Mutating a Minibinder Against a UspA Domain

The target was a UspA domain-containing protein from Desulfobulbaceae.

Target sequence: MDDWQRFLIAMDKSETSRRAVRYVGNMARGLATKHIHLLHVYPEPPPDFYIKGGQLDRYQMLKDERAGLFLQDASIILEGMGINGRDISQQICMAEGKTISQTVLDIRKEGEFGTVVTGKRGVSKAEEFLFGSISNALARHARDFTAWIVG

Starting minibinder: MKIKIVVIVRRLDEKIIELIIRLLDKFGNNLLIIFDRKGGKYVLRFYFYDEDYEDYLEYLAKKNKIEFRVIQ

All structures and binding effects described here, however plausible, were computed rather than measured.

For the first candidate, I17->E/L32->Y, the interface with the target was predicted to bind worse. On the binder's second strand, Y32 kept leucine's contact with target A147 and reached F131 and L138, while E17, in the first helix, settled against target M27. However, binder I21 and L24 lost their hold on M27, possibly because a charge suited that nonpolar patch poorly. The starting sequence remained the working design.

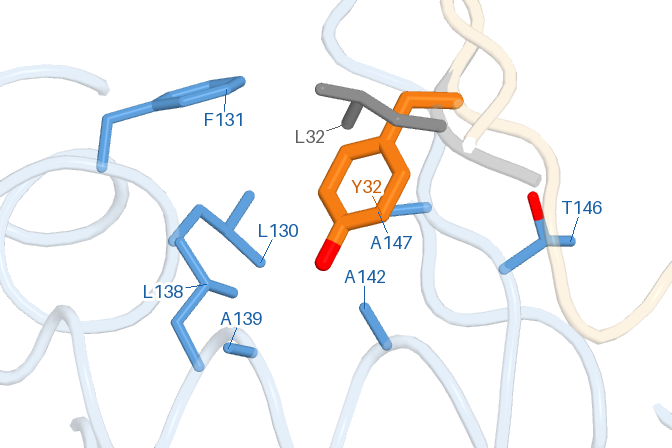
Binder L32->Y is shown near target F131, L138 and A147, with the old side chain gray, the new one orange and target residues blue. Only one of the repeated predictions is pictured each time, with dashes for its possible hydrogen bonds; only those that persist from model to model count as bonds in the text.

The L31->V/R37->W candidate was expected to bind far less avidly than the working design, and no reliable complex emerged. Binder L31 had rested against target T146 and paired its backbone with A147, whereas R37 only grazed target R19 and Y23. Either the shorter valine or the bulky tryptophan could have disturbed the second strand.

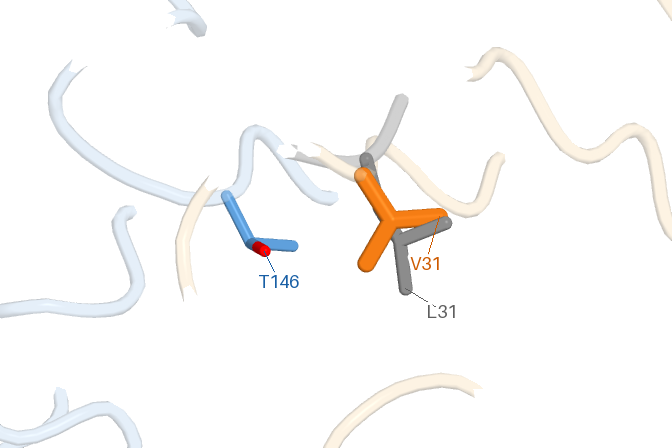
L31->V is overlaid on the earlier pose beside target T146.

N29->V/D36->E was judged a large loss for predicted binding, again without a dependable pose. The binder's loop residue N29 had lain against target F145, and its strand residue D36 had formed a salt bridge with K120. Since glutamate preserved the charge, strain from placing β-branched valine in the loop was a plausible, though unisolated, cause.

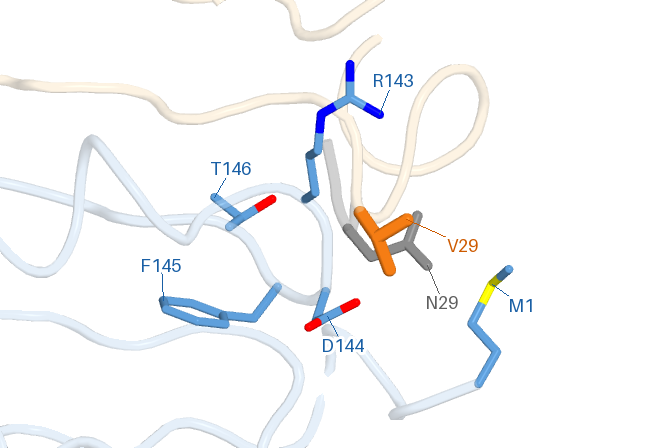
N29->V is overlaid on the earlier pose near target R143, D144 and F145.

With L31->I/R37->E, the modelled interface bound worse. Binder E37 gained a salt bridge with target R19, but I31, although still backbone-paired with A147, no longer touched T146. Binder I33 also left T146, and L24 left M27. The new charge pair apparently did not make up for the looser packing.

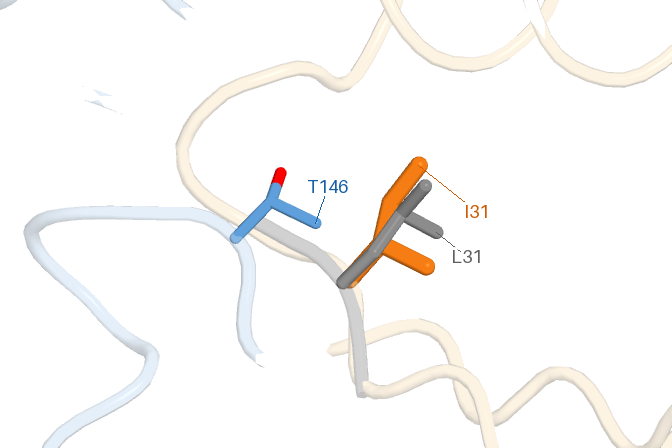
L31->I is shown beside target T146.

The I33->T/I34->V candidate was expected to bind much less avidly and could not be placed with confidence. Binder I33 had hydrogen-bonded through its backbone to target A147 and I149 while its side chain met T146 and W148; I34 made only glancing contacts. A small polar threonine probably served this central strand position poorly.

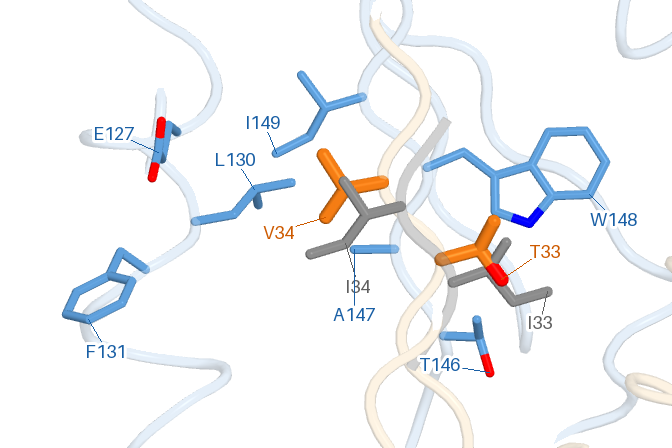
I33->T/I34->V is shown near target T146, A147, W148 and I149.

D25->I/F35->V amounted to a large predicted loss, with no credible pose. In the binder's helix, isoleucine could not reproduce the hydrogen bond from D25 to target W4. On the strand, valine removed the ring that F35 had set against target Y23 and W148, where its backbone paired with I149 and G151. Either loss could have contributed.

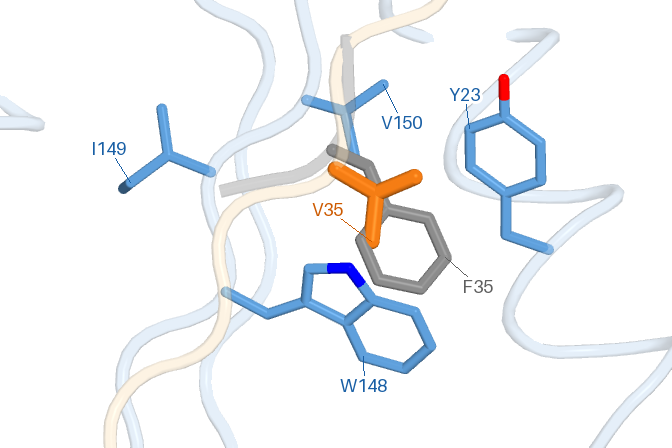
F35->V is overlaid on the earlier pose near target Y23 and W148.

For D25->R/R37->E, the computed interface bound worse. Binder R25 leaned against target W4 but lacked aspartate's hydrogen bond, and I33 lost contact with T146. E37 again formed a salt bridge with target R19, and again this brought no overall benefit.

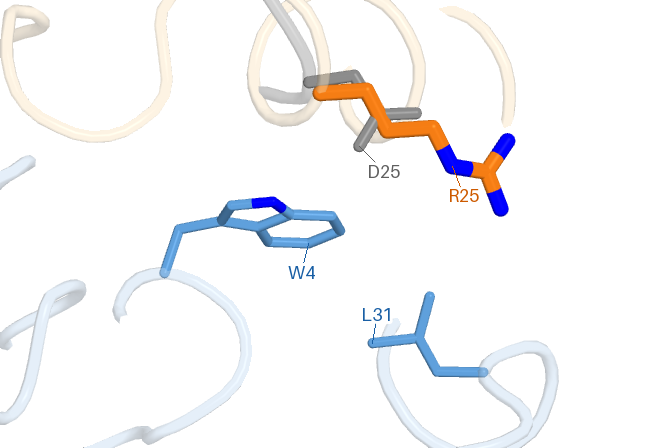
D25->R is shown near target W4 and L31.

The K2->M/L24->Q candidate was predicted to bind more avidly and became the working design. Binder position 2 had no stable target contact before or after. In the helix, Q24 gave up leucine's contact with target M27, stayed against W4 and T146, and added hydrogen bonds to T115 and W148. An amide can suit a largely nonpolar site when it finds polar partners, so Q24 seemed the likelier contributor, although it was not tested alone.

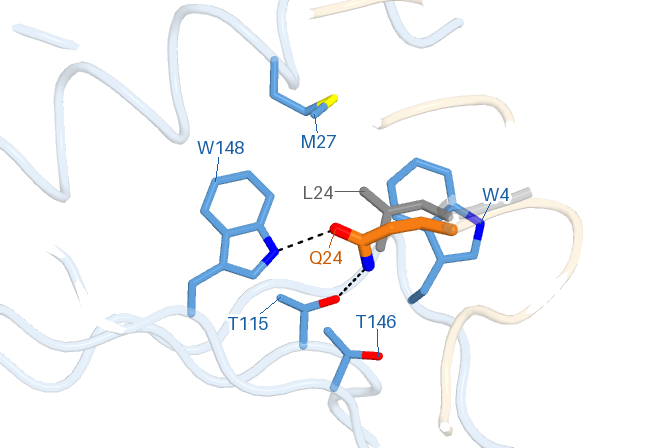
L24->Q is shown among target W4, M27, T115, T146 and W148.

F27->Y/R37->K counted as a loss for predicted binding. At the end of the binder's helix, either ring merely brushed target T146. R37 had by now come to lie against target R19 despite their like charges, whereas K37 made no lasting contact. Arginine's flat guanidinium group may have offered packing that lysine could not.

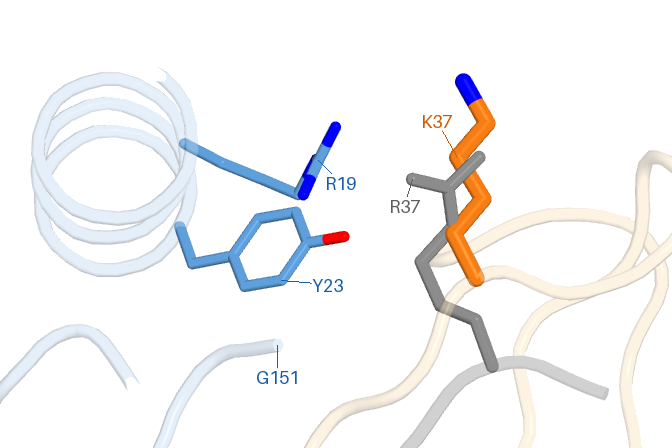
R37->K is shown near target R19, Y23 and G151.

For G28->M/N29->Q, the interface was predicted to bind worse. In the binder's loop, M28 touched target M1 but lost glycine's backbone hydrogen bond to T146. Q29 stayed beside D144 and F145, exchanging M1 for R143. The turn may have depended on glycine's conformational freedom.

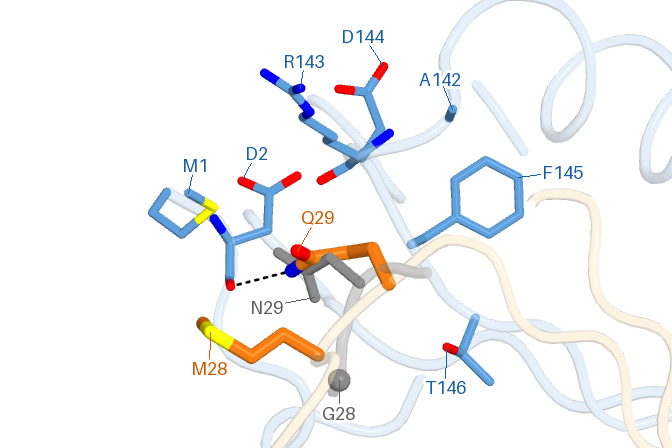
G28->M/N29->Q is shown near target M1 and R143 through T146.

The I21->L/D25->E candidate was expected to bind about as well as the working design and was not retained. In the binder's helix, L21 kept contact with target W4 and L31 but not M27, while E25 lay against W4 as D25 had. These conservative mutations left the chemistry largely unchanged.

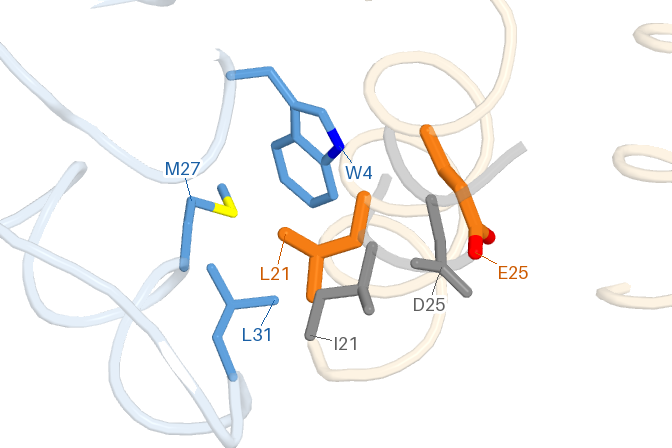
I21->L/D25->E is shown near target W4, M27 and L31.

F27->W/N29->F was a large loss for computed binding and yielded no trustworthy complex. Binder F27 had scarcely reached target T146, while N29 had adjoined M1, D144 and F145. The larger rings may have crowded the junction between helix and loop.

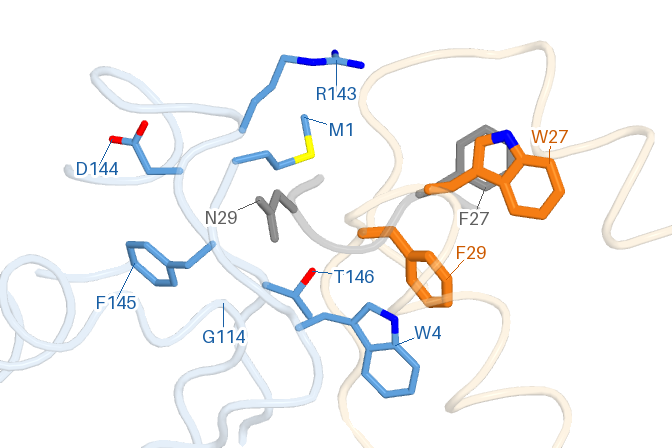
F27->W/N29->F is overlaid on the earlier pose near target M1, D144, F145 and T146.

With I21->F/N29->K, the modelled interface bound better, and both mutations entered the working design. Binder F21 kept isoleucine's contacts with target W4, M27 and L31 and extended to F7 and W148, suggesting that the ring filled this hydrophobic pocket more completely. K29 left target M1 and F145 but remained against acidic D144, a reasonable neighbor for lysine, although no salt bridge appeared. Their separate contributions were unresolved.

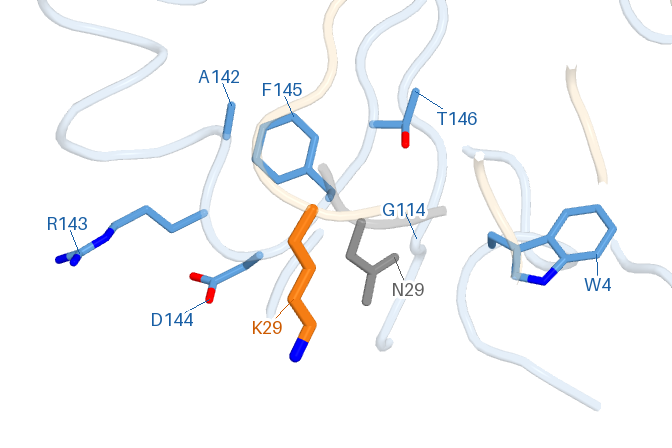
N29->K is shown near target R143, D144 and F145.

The N30->G/L31->I candidate was expected to bind more avidly and was carried forward. Binder G30 lost asparagine's hydrogen bond to the target R143 backbone, but kept its own backbone bond to A142 and added one to F145. I31 preserved leucine's contacts with T146 and A147, unlike in its earlier pairing with E37. Glycine may have let the loop align more closely with the target's strand.

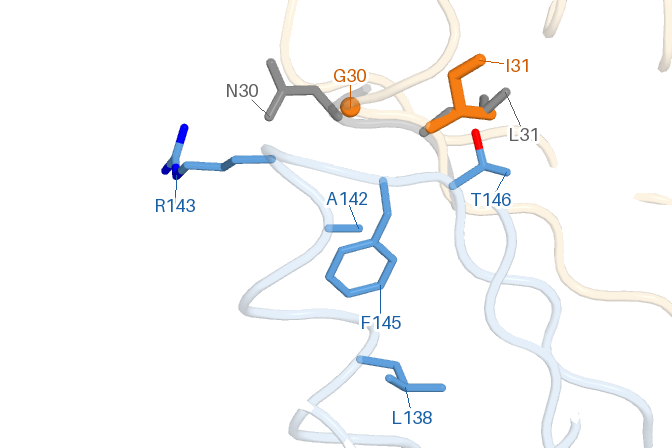
N30->G/L31->I is shown near target A142, R143, F145 and T146.

D25->K/L32->V was a non-event for predicted binding and was set aside. Binder K25 still touched target W4 without aspartate's hydrogen bond, and V32 retained A139 and A147 while losing I149. Neither lost interaction appeared essential in this background.

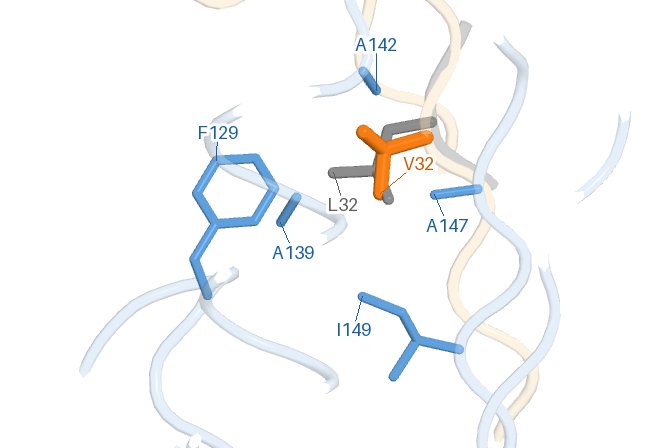
L32->V is shown near target A139, A147 and I149.

For L32->V/I34->V, the interface was computed to bind no differently, so the working design stood. Binder V32 touched only target A147, but V34 now met I149, which I34 had only skimmed, perhaps compensating. This tolerance of V34 pointed toward T33 as the earlier liability, although the background had changed.

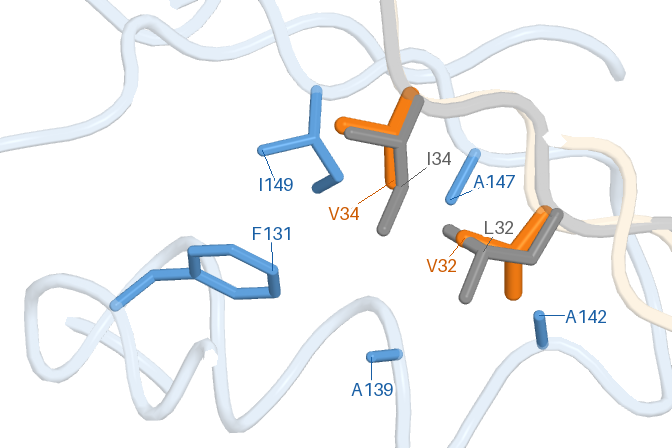
L32->V/I34->V is shown near target A139, A147 and I149.

The G30->N/L32->A candidate was expected to bind less avidly and was discarded. Binder N30 rested against target R143 but lost glycine's backbone bonds to A142 and F145. A32 hardly reached A147, where leucine had covered A139, A147 and I149. Both the loop pairing and the nonpolar coverage had diminished, so neither mutation could be singled out.

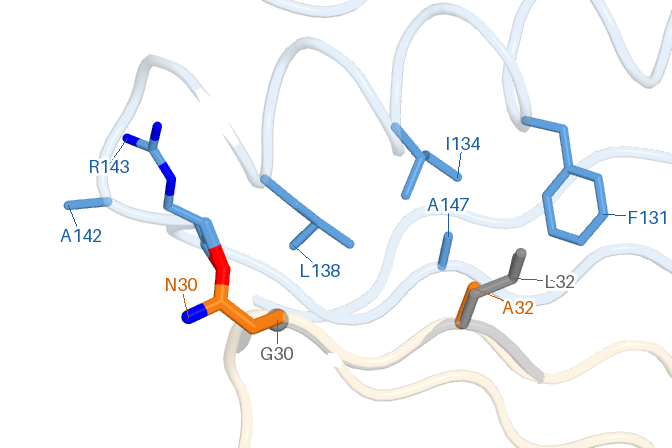
G30->N/L32->A is shown near target A142, R143 and A147, with the old binder overlaid on the new pose.

The best design carried K2->M/I21->F/L24->Q/N29->K/N30->G/L31->I. It had a confidently modelled interface and was predicted to bind far better than the starting design.

Final minibinder: MMIKIVVIVRRLDEKIIELIFRLQDKFGKGILIIFDRKGGKYVLRFYFYDEDYEDYLEYLAKKNKIEFRVIQ

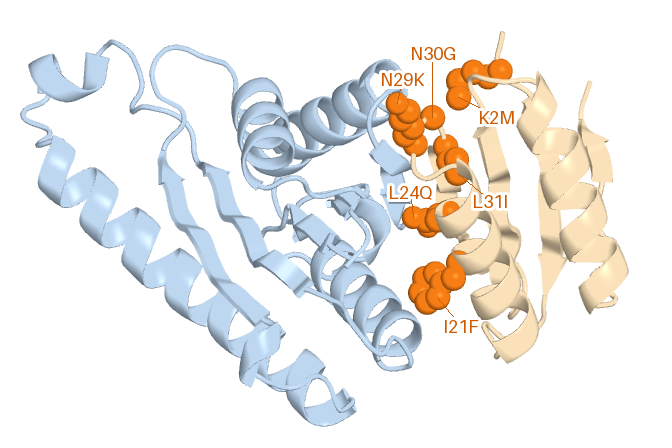
The final complex is shown with the target pale blue, the binder pale orange and the mutated side chains as orange spheres.

Taken together, the predictions favored a binder strand paired with the target's C-terminal strand, with positions 31, 33 and 35 bonding to the backbone of target A147, I149 and G151. These positions suited hydrophobic side chains: isoleucine or leucine at 31, isoleucine at 33, and phenylalanine at 35 against target Y23 and W148. Binder position 32 accepted leucine or valine over target A147. In the helix, the predictions favored an aromatic ring at 21 among target W4, M27, L31 and W148, and glutamine at 24 to hydrogen-bond with T115 and W148. The connecting loop did best with glycine at 28 and 30 and lysine at 29 beside target D144.

The mutations to avoid, each seen only in combination, were valine or phenylalanine at binder position 29, larger rings at 27, smaller side chains at 31, 33 and 35, and alanine or tyrosine at 32. Every candidate that replaced binder R37 also had weaker predicted binding, even those that gained a salt bridge with target R19.